Substitutions in a nanobody designed against a Flammeovirga 8-oxo-dGTP diphosphatase

The starting design was a 117-residue nanobody that could not be placed with confidence anywhere on its target, an 8-oxo-dGTP diphosphatase from Flammeovirga. All structures and binding outcomes described here were predicted by computation, and none was measured in an assay.

Target sequence: MKPIQVVAAVIIDDQQRLLITQRPLHKSQGGLWEFPGGKVENSESNEEALVREIKEELSVTITVGEFIDSCQHDYGNIVIELIAYFSKVKEGSIQLNEHIDMQWISVEELEQYEWAPADVPIVDKIKENLETKLEIK

Starting nanobody sequence: QVQLVESGGGLVQSGDSLRLSCTASGRTIIFSTMGWYRQAPGKRRELVADIKIFGTTNYADSVKGRFTISRDNTKDTVYLQMNSLKPEDTAVYYCNAEEFSSGAEYWGKGTQVTVSS

The predicted pose of the binder on its target:
Amino acid sequence: MKPIQVVAAVIIDDQQRLLITQRPLHKSQGGLWEFPGGKVENSESNEEALVREIKEELSVTITVGEFIDSCQHDYGNIVIELIAYFSKVKEGSIQLNEHIDMQWISVEELEQYEWAPADVPIVDKIKENLETKLEIK
Amino acid sequence: QVQLVESGGGLVQSGDSLRLSCTASGRTIIFSTMGWYRQAPGKRRELVADIKIFGTTNYADSVKGRFTISRDNTKDTVYLQMNSLKPEDTAVYYCNAEEFSSGAEYWGKGTQVTVSS
Repeated sequence: MKPIQVVAAVIIDDQQRLLITQRPLHKSQGGLWEFPGGKVENSESNEEALVREIKEELSVTITVGEFIDSCQHDYGNIVIELIAYFSKVKEGSIQLNEHIDMQWISVEELEQYEWAPADVPIVDKIKENLETKLEIK
Repeated sequence: QVQLVESGGGLVQSGDSLRLSCTASGRTIIFSTMGWYRQAPGKRRELVADIKIFGTTNYADSVKGRFTISRDNTKDTVYLQMNSLKPEDTAVYYCNAEEFSSGAEYWGKGTQVTVSS
């Protein structure tokens, strides 16, 4: 079974908060929290798909930043590959066109939310950055 | 291409303060761990301080309480405030940016700090 490619934006503001969004109650995984994004369409790059999806869902234009991780999740009937990027709002004011809620949260608050299963590995990857390690190079 | 440019180095007396700046161009630093490293003659390059994407800081034991790292993401600039300088702080100081996923690193060319007795 070929995975469906889905892109997600981890949008960060100037205060280092993360934007999280809550899935519509009537959709699969309804009421769970996710990073906003959507399916990559034919002929799109990942960046193109992400900019398009965020404009559709949130009415803003983003700058797509660094790749975070790519993780597959098996829902039984479908397999998705979630491909996540850091992002920043370039222009516009956020409007919720599809999601039922949003929050700007600190990274320490990530554990307070129920996440869509596909997003959990991305949440875990971000949390690894919180760990303090002393390195000698 | 990311370019990191350090400034603020110089010759100072023991006990003085100095502030280093590192300005990035080509990409924003908001998505990067930023750090300061130093290398004294005949020594290995060592971490002085870093600041993670979400603000956690780490310091080498030899500089704790004297040095403070900070970042201004709106100016794509990271700072190292160095107080109570000692001759053993003499080194070339390098700015470093580390990509989150790949761990790929970008280095500045360095700025000399010399602390005389």

Residues are numbered sequentially along each chain, rather than by an antibody scheme. Substitutions were always in the binder, and each mutant was made from, and compared with, the best design up to that point, called the current lead.

The first mutant combined I53H and F54P in CDR2, and was predicted to be less sticky toward the target. It exchanged hydrophobic side chains for a polar ring and a backbone-constraining proline. Neither design had a reliable pose, so contacts could not explain the decline, and the starting design remained the lead.

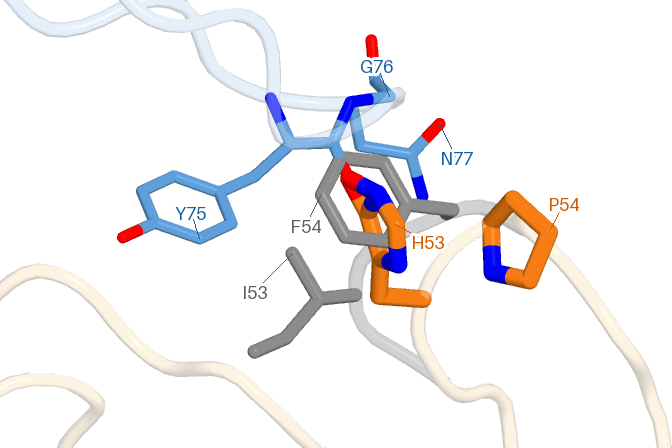
I53H and F54P near target Y75, G76 and N77, with the old binder laid onto the new pose, old side chains in gray, new ones in orange and target residues in blue. Each close-up shows one of several predicted models, with close polar atoms joined by dashes; the text follows the consensus of the predictions, so the two can differ.

Introduced together, I53L in CDR2 and S101F in CDR3 gave a greatly improved predicted affinity. A defined pose now emerged. The new F101 lay against target E66, I68, F86, K125, I126 and N129, with its backbone hydrogen-bonded to E66, while L53 met target F86 and made a backbone hydrogen bond to Q16. An aromatic ring can bury far more surface than serine between a strand and a helix, and plausibly supplied an anchor, although its effect was not isolated. Both substitutions were carried forward.

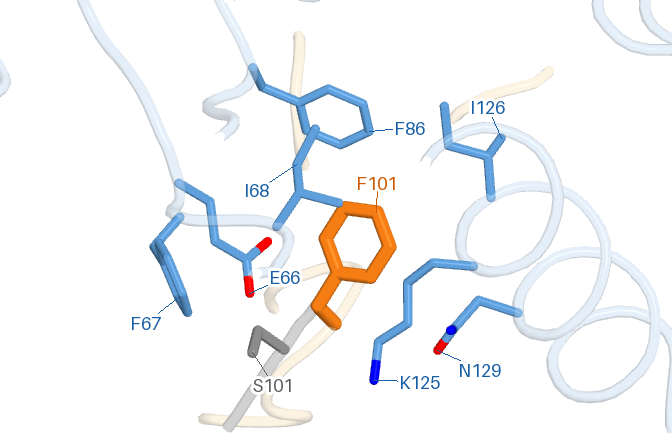
S101F among target E66, I68, F86, K125, I126 and N129.

The mutant with I29V in CDR1 and K52L in CDR2 was predicted to outbind the current lead. Position 29 made no consistent contact in either form. K52 had only grazed target Q16, whereas L52 rested against target K133 and K137, so removing a positive charge near these lysines may have helped. Binder D50 also gained a salt bridge to K137, and backbone hydrogen bonding to Q16 passed from binder L53 to I30 and F54. This mutant became the lead.

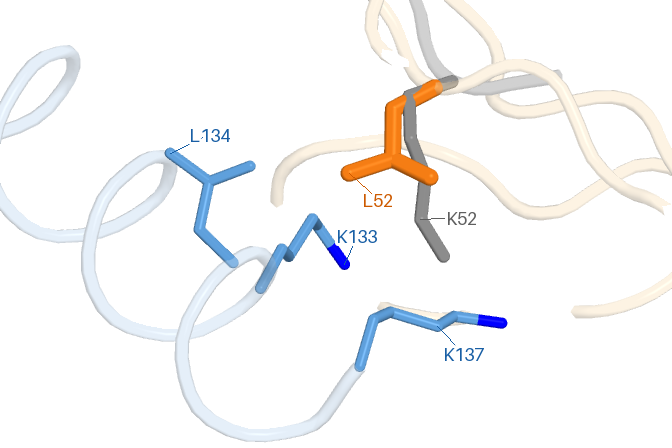
K52L beside target K133, L134 and K137.

For I30F in CDR1 with N58I in CDR2, the computed verdict was an improved binder. F30 kept the isoleucine's contacts with target I12, D13 and K88, though not its backbone hydrogen bond to Q16. I58, like the asparagine before it, lay against target K137. Elsewhere, binder R27 gained a hydrogen bond to the backbone of target V64, and L52 left K137. Greater nonpolar burial at either substituted position could account for the gain, and both changes were retained.

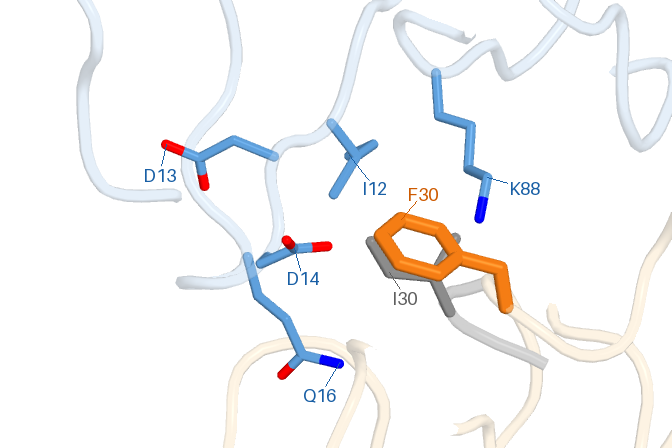
I30F with target I12, D13, D14, Q16 and K88.

F54W, in CDR2, made the nanobody less potent at binding in the prediction. F54 had occupied a largely hydrophobic site formed by target I12, Q16, L18, V107, I126 and L130. Tryptophan kept most of these contacts and added a hydrogen bond to the Q16 backbone, but lost I12, while binder N73 lost its packing with target D14. The larger ring probably fitted less well, and phenylalanine was kept.

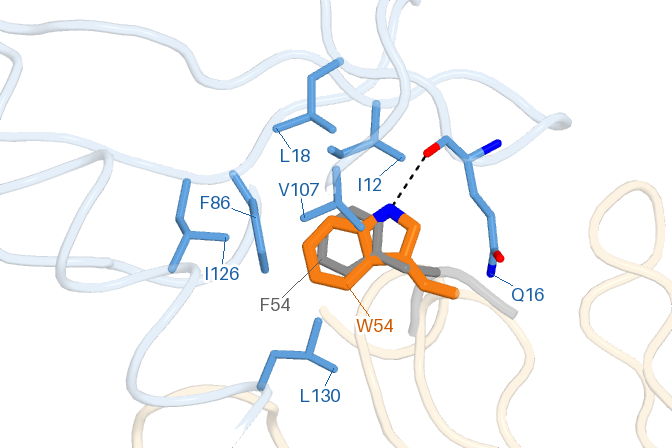
F54W among target I12, Q16, L18, V107, I126 and L130.

F31S, in CDR1, rendered the modelled binder much stickier toward the target. F31 had covered target I12, G65, F86 and S87, whereas serine touched only F86. The neighboring binder F30, however, gave up target D13 and took over G65, F86 and S87. The adjacent rings had apparently competed for one surface, and shrinking one allowed the other to settle onto it. Although binder F54 lost contact with target I12, this mutant became the lead.

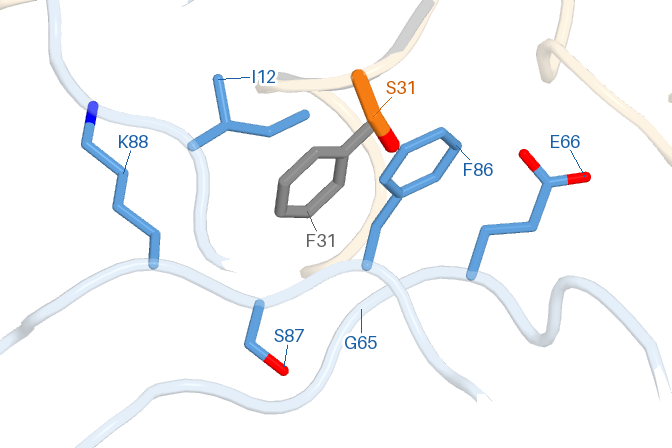
F31S beside target I12, G65, E66, F86, S87 and K88.

Together, F30L in CDR1 and L53P in CDR2 severely compromised the predicted affinity. Leucine at 30 still met target I12, S87 and K88, but no longer reached G65 or F86. Proline at 53 also gave up F86, merely brushing target Q16 and L130. Binder R27 lost its salt bridge to target E47, and T28 moved from target E66 toward T63 and K88. Uncovering F86 from both loops was a likely cause, though the blame could not be divided. Neither substitution was kept.

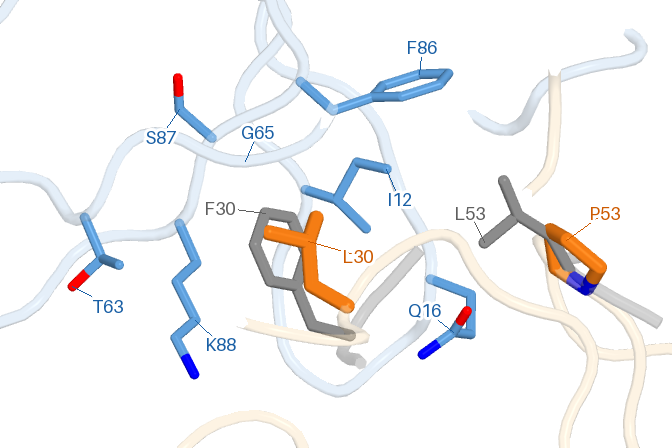
F30L and L53P with target I12, Q16, G65, F86, S87 and K88.

The CDR3 mutant carrying F100E and S102H was predicted to underperform the current lead. F100 had lain against target F86, N129, L130 and K133, with backbone hydrogen bonds to E66, N129 and K133. Glutamate kept F86 and hydrogen bonds to E66 and N129, but lost L130 and K133. H102 preserved the serine's backbone bond to E66 and added contact with target F67, and binder E98 formed a salt bridge to K133. These gains seemingly did not repay replacing a well-packed ring with a charge, and the lead stood.

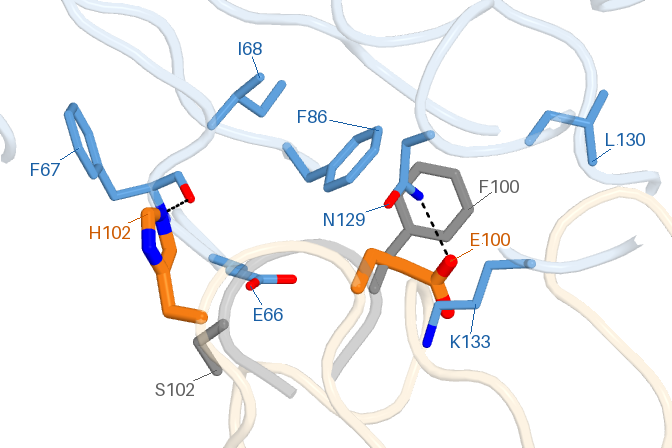
F100E and S102H near target E66, F67, F86, N129, L130 and K133.

The computed verdict on L53H, in CDR2, was a greatly impaired binder. Leucine had rested on target F86, whereas histidine lay against target K133. Binder F54 picked up F86 and D76 gained a salt bridge to target K88, but framework residues N73 and T74 lost their hold on target D14. This single substitution suggested that position 53 needed a nonpolar side chain able to cover F86, and leucine was retained.

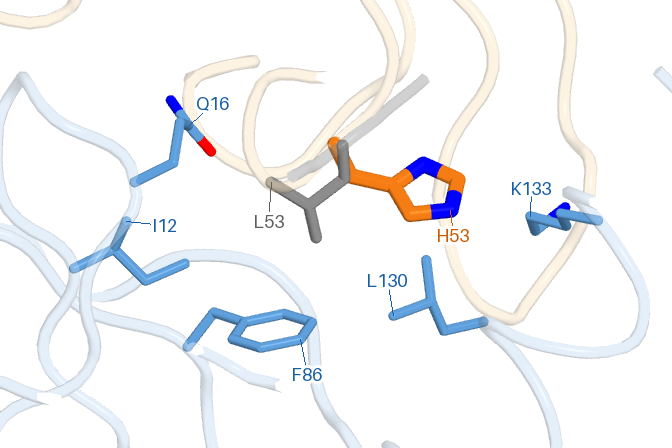
L53H near target Q16, F86, L130 and K133.

S31E in CDR1 with I58Q in CDR2 left the nanobody far less potent in predicted binding. Glutamate kept the serine's contact with target F86 and hydrogen-bonded to the backbone of target E66, but brought its negative charge close to that residue's own. Glutamine at 58 still lay against target K137. Binder R27 and T28 lost contacts with target E47, V64 and E66. Repulsion and renewed crowding at position 31 were plausible causes, although I58Q may have contributed. Both were discarded.

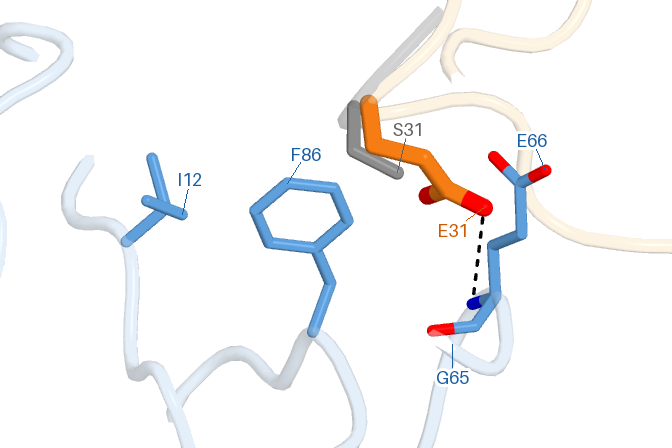
S31E beside target I12, G65, E66 and F86.

With R27H and F30Q, both in CDR1, the binder was predicted to be much less sticky. R27 had bonded to target E47 and the V64 backbone, and F30 had spanned target I12, G65, F86, S87 and K88. The mutant had no dependable pose, so its contacts could not be assessed. A polar amide would be a poor replacement for the ring on that surface, but this pair alone could not separate the effects. The lead was unchanged.

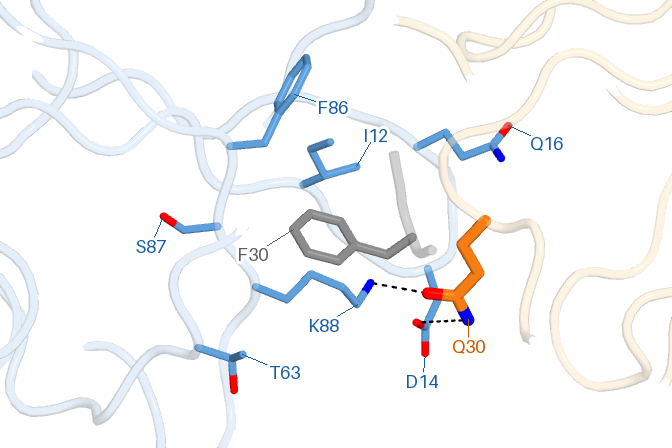
F30Q near target I12, F86, S87 and K88.

R27K in CDR1 and F100Y in CDR3 together gave a predicted affinity that was essentially conserved. Lysine maintained the salt bridge to target E47 but not the hydrogen bond to V64. Tyrosine reproduced the phenylalanine's contacts and added hydrogen bonds to the backbone of target I126 and L130. Both conservative changes appeared tolerated, but the pair offered no clear advantage and was not adopted.

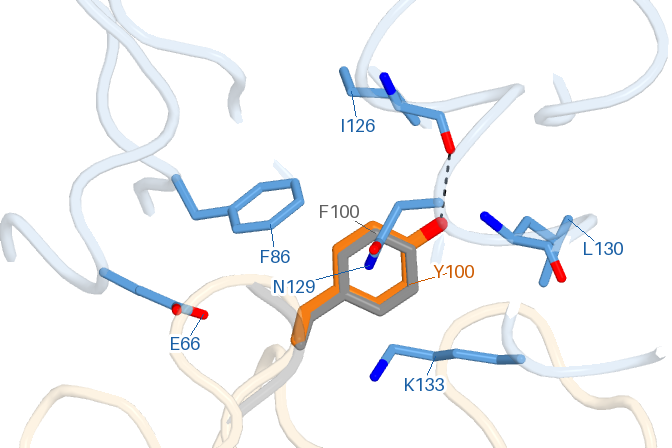
F100Y among target E66, F86, I126, N129, L130 and K133.

The mutant pairing F30I in CDR1 with F100Y in CDR3 fell far short of the current lead in predicted binding. Y100 made the same contacts as in the preceding mutant, which pointed to position 30 as the cause. Isoleucine held target I12 and K88 but gave up G65, F86 and S87, and binder R27 and T28 again lost E47, V64 and E66. As with leucine, an aliphatic side chain seemed unable to span the surface that the ring covered. The pair was rejected.

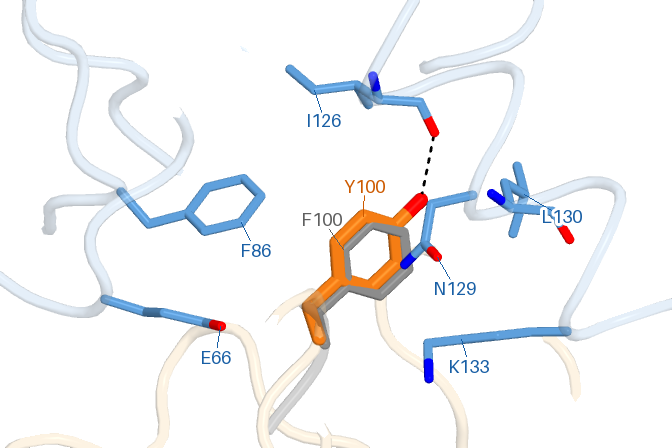
F100Y with target E66, F86, I126, N129, L130 and K133.

For R27S alone, in CDR1, the computed verdict was an equivalent binder. Serine lost both the salt bridge to target E47 and the hydrogen bond to V64, and only skimmed target T63, V64 and G65. The arginine's bonds therefore appeared to contribute little, perhaps because water competes well for such interactions. Their loss in earlier mutants was more likely a sign of a shifted loop than the cause of the decline. The lead kept R27.

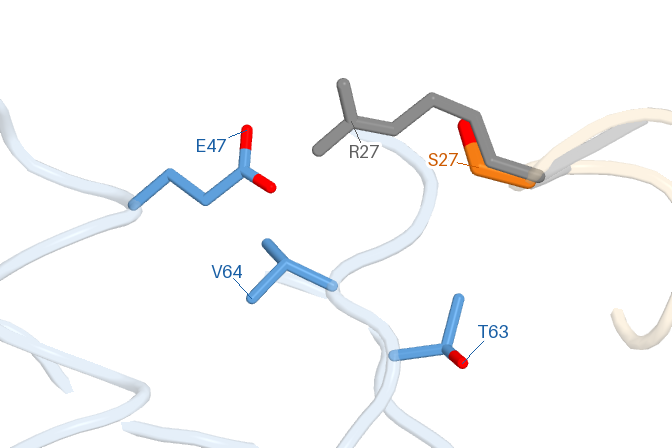
R27S near target E47, T63 and V64.

T28S in CDR1 with I58M in CDR2 made the nanobody much less potent at binding, as modelled. Threonine had rested against target E66, whereas serine made only glancing contact with target K88. Methionine remained against target K137, as isoleucine had. Binder R27 lost its bonds, and N73 lost its hydrogen bond to the backbone of target D14. Removing threonine's branching may have loosened CDR1, but the contacts did not fully explain so large a decline. Neither change was kept.

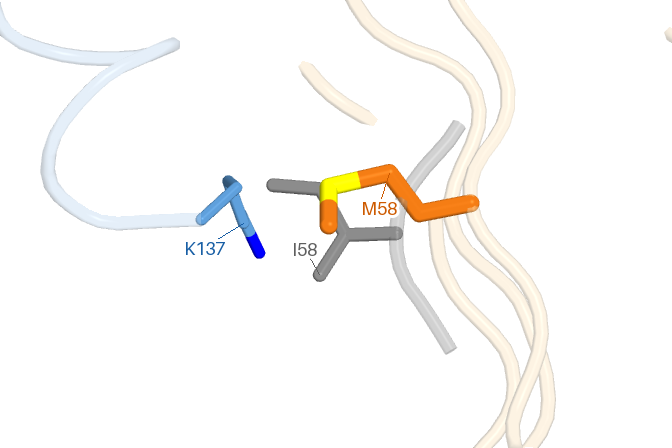
I58M beside target K137.

The best design overall was thus the lead established by F31S, which carried I29V, I30F, F31S, K52L, I53L, N58I and S101F. It had a confidently modelled interface and was predicted to bind far better than the starting design.

Final nanobody sequence: QVQLVESGGGLVQSGDSLRLSCTASGRTVFSSTMGWYRQAPGKRRELVADILLFGTTIYADSVKGRFTISRDNTKDTVYLQMNSLKPEDTAVYYCNAEEFFSGAEYWGKGTQVTVSS

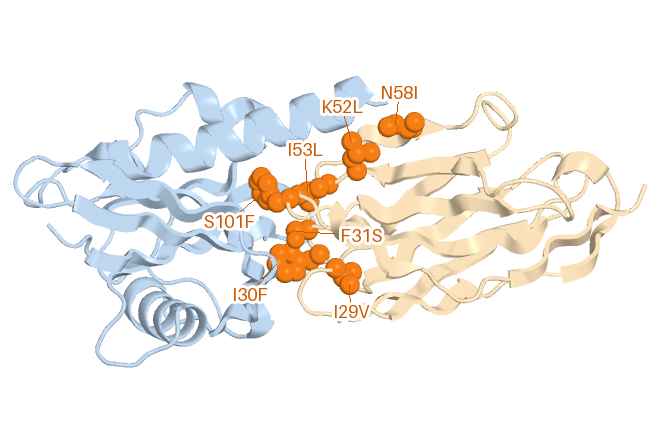
The whole final complex, with the target in pale blue, the binder in pale orange and side chains that differ from the start as orange spheres.

Taken together, the predictions favored a binder that surrounded target F86 with hydrophobic side chains from all three CDRs. They favored phenylalanine at binder position 30, a small neighbor such as serine at 31, and leucine at 53. Phenylalanine suited position 54, beside target L18, V107, I126 and L130, better than tryptophan did. In CDR3, the preference was for aromatic rings at 100 (phenylalanine or tyrosine) and 101, lying against the target helix around I126 and N129 while the loop backbone hydrogen-bonded to target E66. Binder L52 and I58, near target L134 and K137, and T28, against E66, also belonged to the favored design, though none was tested alone. Position 27 tolerated the loss of its charge. The changes to avoid, on these predictions, were aliphatic or polar replacements at 30, histidine or proline at 53, bulk at 31, and acidic side chains at 31 or 100, near target E66. Added hydrogen bonds and salt bridges did not make up for lost hydrophobic packing.